# Substitutions in a minibinder against prefoldin subunit beta

The target was prefoldin subunit beta from Candidatus Marsarchaeota.

Target sequence: MSSQDKNAQLARLQEQLRVIIAERQRLELEIKETERVQKEIQALPEGTELYKSTGPVLYKSTTQEVLQGLEKYKAELNERLELYKTQESALRTEIERLRKSVMIQPKFGSEETQG

Starting binder: GRPPVEVVSAAEFARLLAEDPRLIVRELTYPGDGTLDAEVVRGDRTRRLRAPTAEVEAAVRAYIERARRSGDVDSLIVRFRTRSFDIVYRLRLR

In silico complex, binder last:
């Protein structure tokens, strides 16, 4: 891979990393908001009527059912968060590997310097 | 029918809830994106205000405590709208 091709790939990877970081941060915020909701619902008096929406209609539910659903949702968010963290780490590693490859250009046998 | 959402600063949101004794919060909605929507009524005017949740938490708690002490309002609607769930309940104020 030529130095010009490696620099182009590096730019693409760096843009991908920026996007992944933004998505990770969005997930962290959503998890924090879900935890706030759980805390608010846990503090409700016994017998509080809760309703769940499936679109245009509200269905009566219980605090326990809602908390169970929120915990499952949070677990799904945490699974996604771990995937983004893994992808972020992999991108950082590949970017560093590629940067070192660009800095250490082969001198012997290279024809690419003639463009 | 509902009025449009007005994005306001956290300071203006908190000021309205804390300093206007004639303002009544009818509904609080948490859309799950780090913001809080408050549907508020003053006289015959209804507004929907949006501010960052984390920045206005204290103002909301203070409003609720003040509303409970006054006893003028029975309840408000609290709505949590996450990606997977849309949960509604009536928060009793008296």
């Amino acid at each position: 891979m030529s130095s010009q091709d490696k620099n182009a790939q590096l730019a693409r990877l760096q843009e991908q990393l920026r996007v992944i970081i933004a998505e990770r941060q969005r997930l962290e915020l959503e998890i924090k908001e879900t935890e706030r909701v759980q805390k608010e619902i846990q503090a409700l008096p016994e017998g509080t009527e809760l309703y769940k929406s499936t679109g245009p209609v509200l269905y009566k539910s219980t605090t326990q059912e809602v908390l169970q659903g929120l915990e499952k949702y949070k677990a799904e968010l945490n699974e996604r968060l771990e995937l983004y963290k893994t992808q972020e780490s992999a991108l950082r590693t590949e970017i560093e590997r590629l940067r070192k490859s660009v800095m250490i250009q082969p001198k012997f046998g290279s024809e690419e310097t003639q463009g | 029918g509902r009025p449009p959402v007005e994005v306001v600063s956290a300071a203006e949101f908190a000021r309205l809830l804390a300093e206007d004794p004639r303002l009544i919060v009818r509904e609080l909605t948490y859309p799950g994106d780090g913001t809080l929507d408050a549907e508020v009524v003053r006289g015959d005017r209804t507004r929907r205000l949006r501010a960052p949740t984390a920045e206005v938490e204290a103002a909301v708690r203070a409003y609720i405590e003040r509303a409970r002490r006054s006893g003028d309002v029975d309840s408000l609607i609290v709505r949590f709208r996450t990606r997977s769930f849309d949960i509604v309940y009536r928060l009793r104020l008296r």

All structures and binding effects here were computed rather than measured, so experiments might show otherwise.

## p.Thr53Ser

With p.Thr53Ser engineered into the binder, the target was predicted to find it an essentially unchanged partner. Thr53, in the binder's second helix, only grazed target Arg36. Serine kept the hydroxyl, dropped a methyl group and brushed target Glu40 instead. The pose shifted, and binder Ile87 lost its packing against target Ile41. Neither side chain at position 53 seemed to contribute much, and the starting design remained the parent, the best design so far against which each variant was compared.

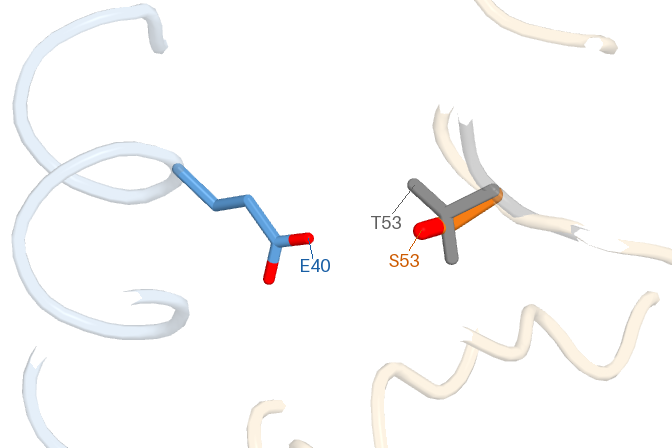
Binder p.Thr53Ser near target Glu40, with the old binder laid onto the new pose, the old side chain in gray, the new one in orange and the target residue in blue. Here and below, any dashes link polar atoms that lie close in one sampled model; only those that persist from model to model count as bonds in the text.

## p.Phe85Ala

The p.Phe85Ala variant was expected to bind about on par with the parent. Phe85, in the loop between the binder's fourth and fifth strands, lay against target Gly69, Leu70 and Tyr73, whereas alanine scarcely reached Leu70. Removing an aromatic ring from a hydrophobic patch usually has a cost, so the contacts did not explain this tolerance. The parent kept Phe85.

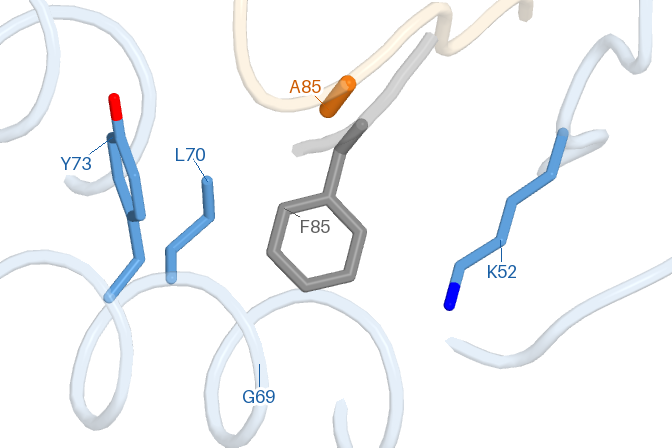
Binder p.Phe85Ala with target Lys52, Gly69, Leu70 and Tyr73.

## p.Glu57Ala + p.Ser84Ala

Next to the parent, the p.Glu57Ala + p.Ser84Ala variant bound about equally well in the prediction. Position 57, in the binder's second helix, had no consistent target contact with either side chain. At loop position 84, alanine rested on target Tyr73 as serine had.

The pose moved: binder Tyr30 gained packing against target Glu40, the backbone of binder Gly32 hydrogen-bonded to target Arg36, and binder Ile87 left target Ile41. These exchanges brought no net benefit, and neither substitution was kept.

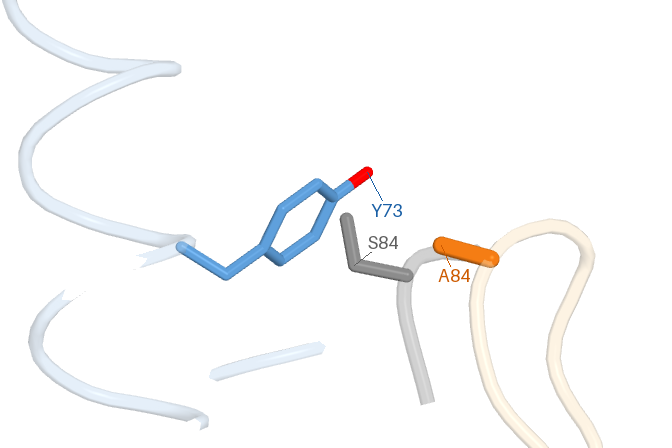
Binder p.Ser84Ala beside target Tyr73, with the old binder superimposed on the new pose.

## p.Glu57Pro

On this prediction, p.Glu57Pro made binding weaker. Glu57 had no lasting target contact to lose, and the proline variant could not be placed reliably on the target. Since alanine had been tolerated here as part of a pair, the likelier problem was proline itself, which lacks the backbone NH needed for helical hydrogen bonding and may have distorted the binder's second helix. The parent was retained.

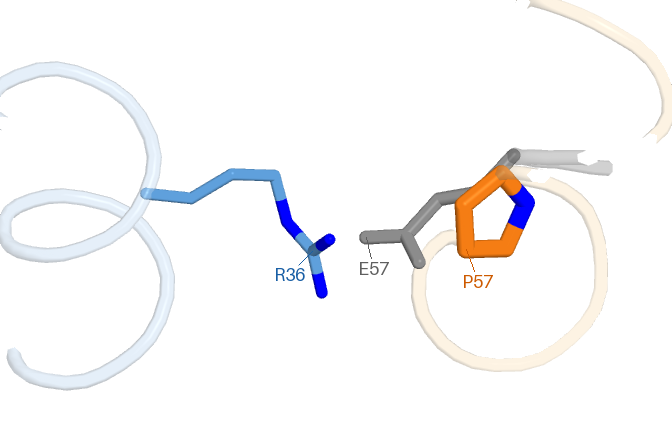
Binder p.Glu57Pro with target Arg36.

## p.Ser84Gly

The p.Ser84Gly variant's predicted affinity for the target increased greatly. Ser84 had leaned on target Tyr73, while glycine made only light contact with Tyr73 and target Glu30. Binder Ile87 also lost its packing against target Ile41, so added contact could not account for the gain.

A plausible explanation lay in the backbone. Glycine can adopt angles that are strained for other residues, and it may have eased the turn between the fourth and fifth strands. This variant became the parent.

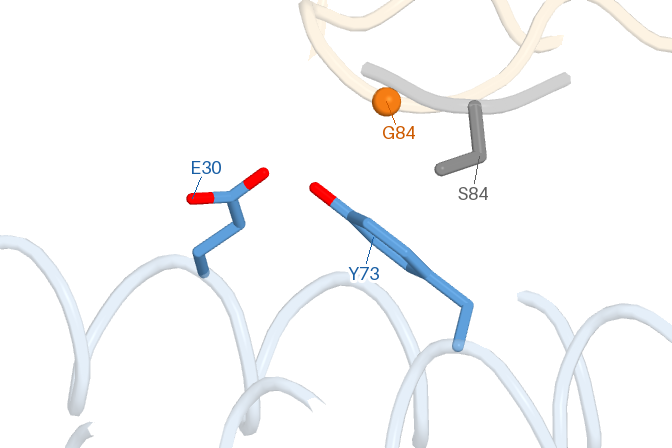
Binder p.Ser84Gly with target Glu30 and Tyr73.

## p.Gly84Gln

The computed effect of p.Gly84Gln was unfavorable for binding. Glutamine replaced glycine's glancing contacts with real packing against target Tyr73, while binder Phe80 lost contact with target Ile41. Serine, alanine and glutamine had now all packed against Tyr73 without matching glycine, which suggested that loop geometry mattered more here than side-chain contact. Gly84 stayed.

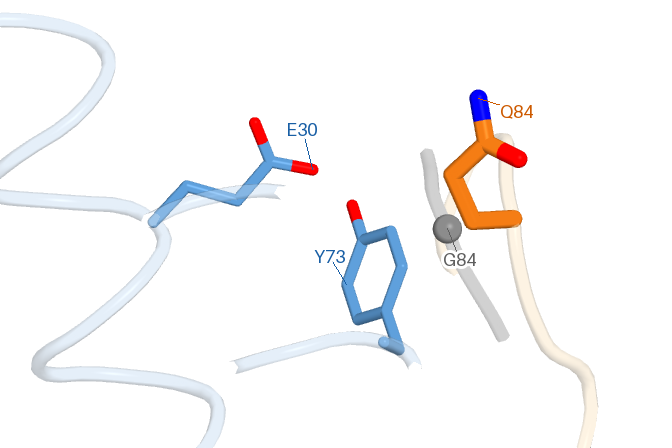
Binder p.Gly84Gln with target Glu30 and Tyr73.

## p.Arg79Glu

Once p.Arg79Glu was built in, the binder was modelled as a far looser partner for the target. Arg79, on the fourth strand, had only skimmed target Ser53, yet the glutamate variant gave no trustworthy binding pose. That faint contact did not explain so large a loss. Reversing the charge may have disturbed the binder's own sheet or its approach to a glutamate-bearing target surface. The substitution was dropped.

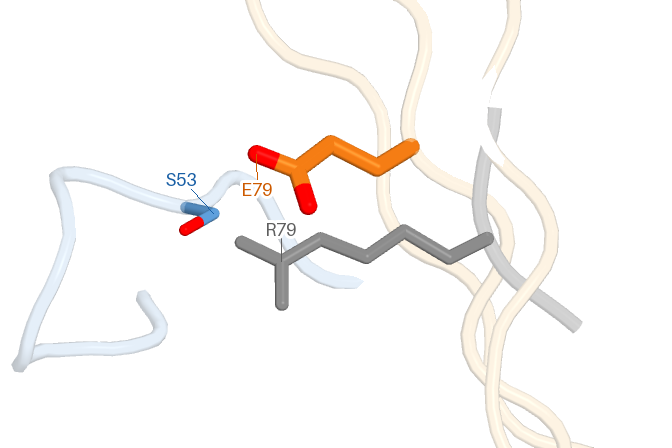
Binder p.Arg79Glu with target Ser53.

## p.Ile87Tyr

The p.Ile87Tyr variant was expected to show weaker binding than the parent. Ile87, on the binder's fifth strand, nestled against target Val66 and Leu70. Tyrosine kept both contacts and also reached target Lys52, while binder Arg83 came close to the similarly charged target Arg80.

The site probably suited a compact aliphatic side chain better than a long ring with a polar tip, and the repulsion may have added to the cost. Ile87 was retained.

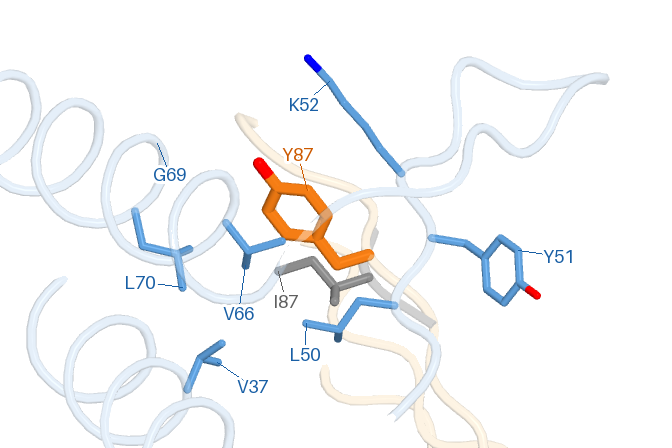
Binder p.Ile87Tyr among target residues including Val37, Leu50, Lys52, Val66 and Leu70.

## p.Asp86Glu

Compared with the parent, the p.Asp86Glu variant was predicted to bind worse. Asp86, on the fifth strand, held target Ser53 through a backbone-to-backbone hydrogen bond, further hydrogen bonding and packing. Glutamate preserved only the backbone pairing, so its extra methylene apparently put the carboxylate out of position.

Elsewhere, binder Tyr30 gained packing with target Arg36 and binder Thr82 with target Tyr73, while binder Arg83 again approached target Arg80. The new packing did not make up the difference, and Asp86 stayed.

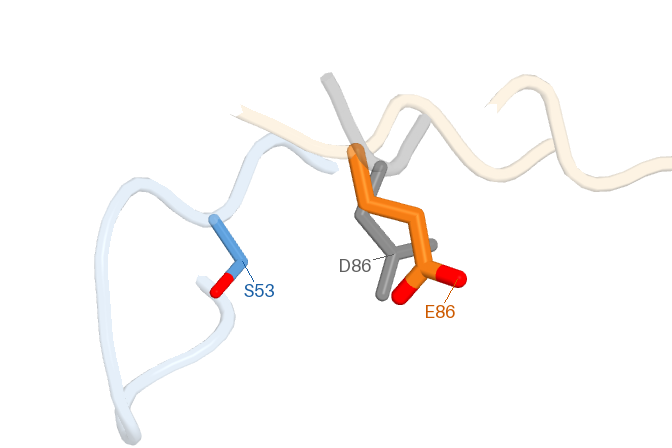
Binder p.Asp86Glu with target Ser53.

## p.Arg83Glu + p.Phe85Tyr

On this prediction, p.Arg83Glu + p.Phe85Tyr made binding little different. Binder Arg83 had sat near the positive charge of target Arg26, and glutamate removed that pairing without finding a stable partner. In the same loop, Tyr85 covered target Thr34, Val37, Leu70 and Tyr73, just as Phe85 did in this parent. The pair could not show whether both substitutions were neutral or one offset the other, and it was not carried forward.

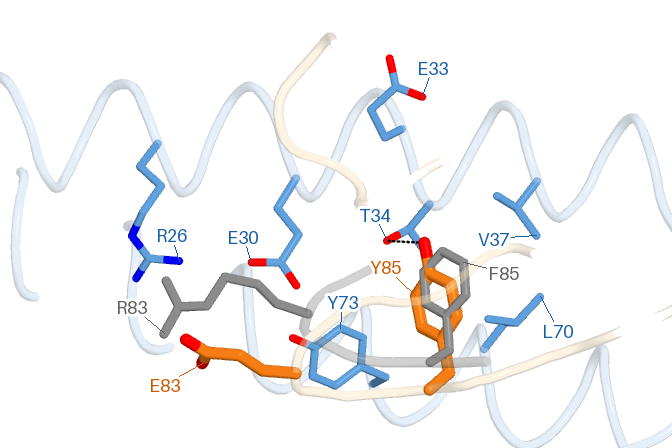
Binder p.Arg83Glu + p.Phe85Tyr with target residues including Arg26, Thr34, Val37, Leu70 and Tyr73.

## p.Arg79Ile

The p.Arg79Ile variant's modelled affinity decreased. Isoleucine lost arginine's light contact with target Ser53, and the pose shifted. Binder Asp86 lost a hydrogen bond to Ser53, and binder Phe85 came off target Tyr73. Binder Arg83 settled against that tyrosine instead, away from target Arg26.

Isoleucine normally suits a strand well. With both an acidic and a hydrophobic replacement faring poorly, arginine's charge or long polar reach seemed to help seat the binder. Arg79 remained.

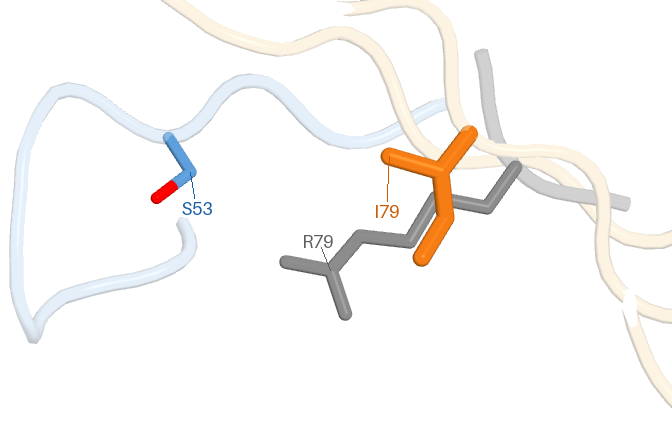
Binder p.Arg79Ile with target Ser53.

## p.Pro31His + p.Thr82Ser

For p.Pro31His + p.Thr82Ser, the predicted effect was favorable for binding. Neither Pro31, in the binder's first strand, nor Thr82, in the loop after the fourth, had touched the target consistently. His31 now brushed target Glu33, and Ser82 lightly met target Glu30 and Tyr73.

Replacing proline restored a backbone NH to a strand, and the smaller serine may have let the loop sit closer to the target. Neither was tested alone, so the credit belonged to the pair. Both joined Gly84 in the new parent.

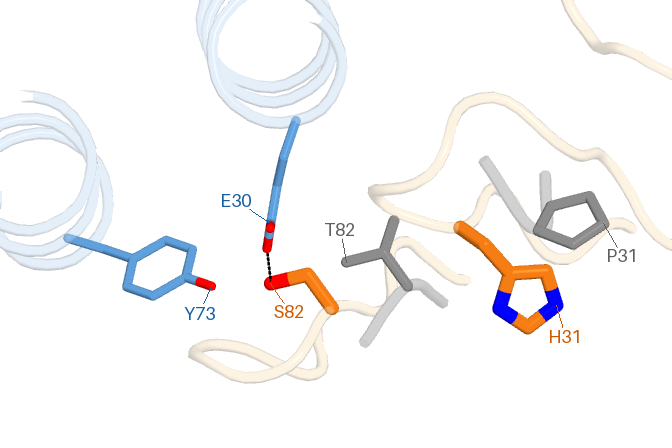
Binder p.Pro31His + p.Thr82Ser with target Glu30 and Tyr73.

## p.Arg83Glu

With p.Arg83Glu introduced alone, the target was expected to find the binder much the same partner. In this parent Arg83 formed a salt bridge with target Glu30, and the substitution left two negative charges close together instead. The contacts suggested a penalty that did not appear, perhaps because charges on a mobile loop can be screened by water. Arg83 was kept.

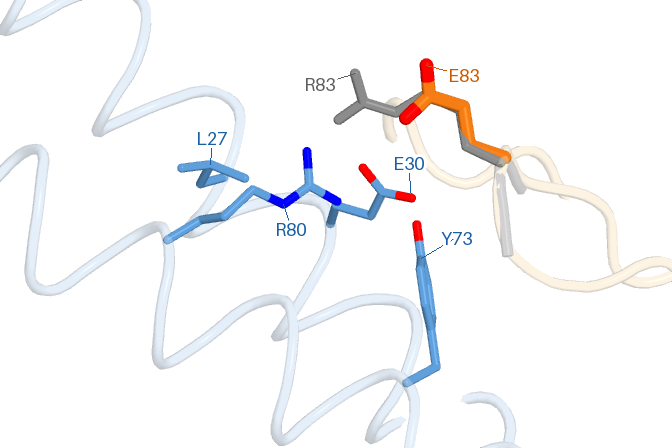
Binder p.Arg83Glu with target Leu27, Glu30, Tyr73 and Arg80.

## p.Phe85Tyr

The p.Phe85Tyr variant was predicted to show stronger binding than the parent. Both rings lay against target Thr34, Val37, Leu70 and Tyr73, and a salt bridge present in the parent between binder Glu57 and target Arg36 was lost. The hydroxyl may have suited the partly polar rim of this patch, though no new hydrogen bond from it appeared to explain the gain.

The same substitution had brought no benefit alongside p.Arg83Glu, before His31 and Ser82 were present, so its value probably depended on its surroundings. Tyr85 was carried forward.

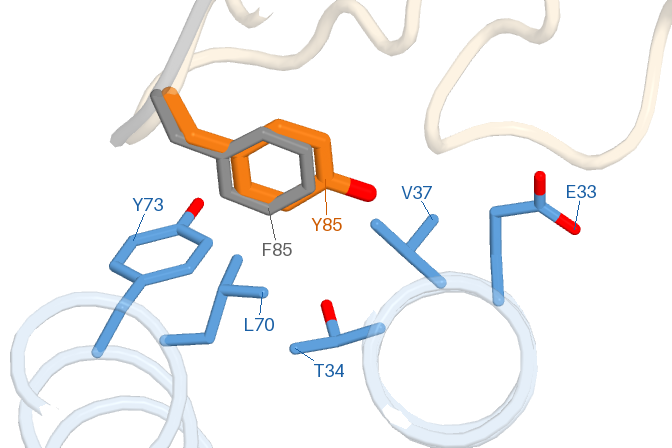
Binder p.Phe85Tyr with target Glu33, Thr34, Val37, Leu70 and Tyr73.

## p.Ile87Arg

Next to the parent, the p.Ile87Arg variant bound far worse in the prediction. Isoleucine's packing against target Val66 and Leu70 disappeared, the arginine lay near the positively charged target Lys52, and the binder adopted a different pose. A charged group is costly to bury among aliphatic side chains, especially beside a like charge. Together with the tyrosine result, this pointed to a site that favored a compact, nonpolar residue. Ile87 stayed.

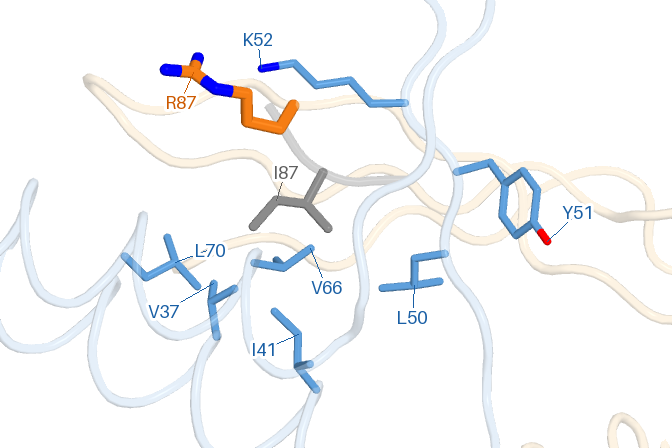
Binder p.Ile87Arg among target residues including Ile41, Lys52, Val66 and Leu70.

## p.Gly32His

As modelled, p.Gly32His made binding weaker. Gly32, in the loop after the binder's first strand, sat lightly against target Leu29, Glu30 and Glu33. Histidine only grazed the glutamates and no longer reached Leu29. That small change hardly explained the loss, but the loop may have needed glycine's flexibility or small size beside the target helix. The parent was unchanged.

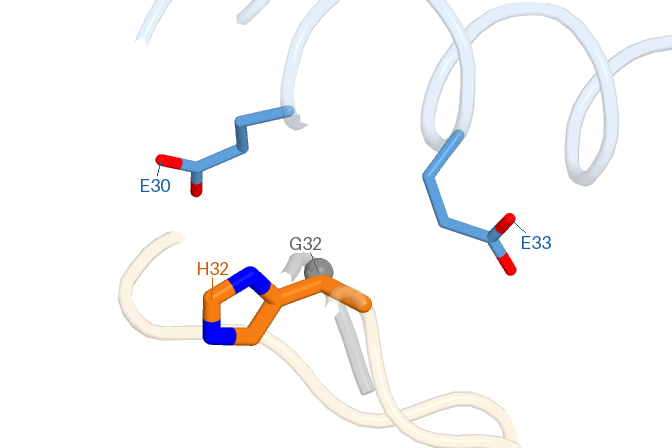
Binder p.Gly32His with target Glu30 and Glu33.

## The final design and what this target favored

The best design overall carried p.Pro31His + p.Thr82Ser + p.Ser84Gly + p.Phe85Tyr. It was predicted to bind far better than the start, and its interface was modelled with confidence.

Final sequence: GRPPVEVVSAAEFARLLAEDPRLIVRELTYHGDGTLDAEVVRGDRTRRLRAPTAEVEAAVRAYIERARRSGDVDSLIVRFRSRGYDIVYRLRLR

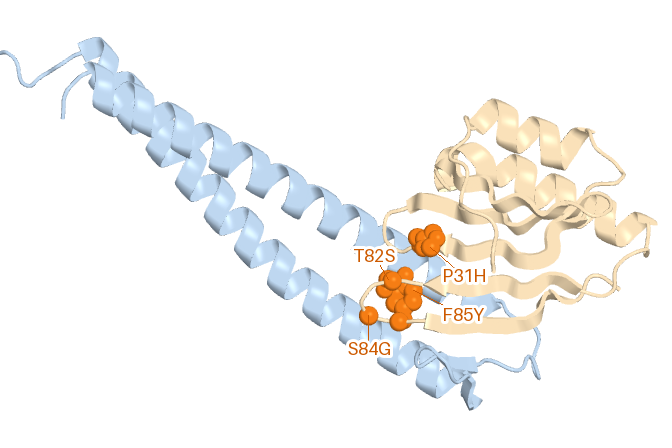
The whole final complex, with the target in pale blue, the binder in pale orange and the side chains that differ from the start as orange spheres.

The predictions favored a binder that paired its fifth strand with a target strand, through backbone hydrogen bonds from binder Asp86 to target Ser53 and from binder Val88 to target Tyr51. Largely hydrophobic packing surrounded this pairing. Binder Ile87 met target Val66 and Leu70, binder Phe80 met target Val37, Glu40 and Ile41, and binder Tyr89 met target Leu44, Thr48 and Leu50. Binder Tyr30 also rested on target Arg36. Positions 30, 80, 88 and 89 were never varied, so their side-chain preferences remained untested.

Among the binder positions tested, the predictions favored compact, nonpolar isoleucine at 87, the shorter aspartate over glutamate at 86, and arginine at 79, which hydrogen-bonded to target Ser53 in the final complex. Glycine at 84 gave the largest gain, and its backbone ended up hydrogen-bonded to target Tyr73. His31 and Ser82 helped as a pair, with Ser82 finally hydrogen-bonding to target Glu30. Tyrosine was preferred at 85 in that setting, although the starting design had tolerated alanine there. The charge at 83 mattered little.

The changes to avoid, on these predictions, were a positive charge or a bulky ring at binder position 87, an acidic or hydrophobic residue at 79, a longer acid at 86, proline in the helix at 57, and larger residues in place of the loop glycines at 32 and 84.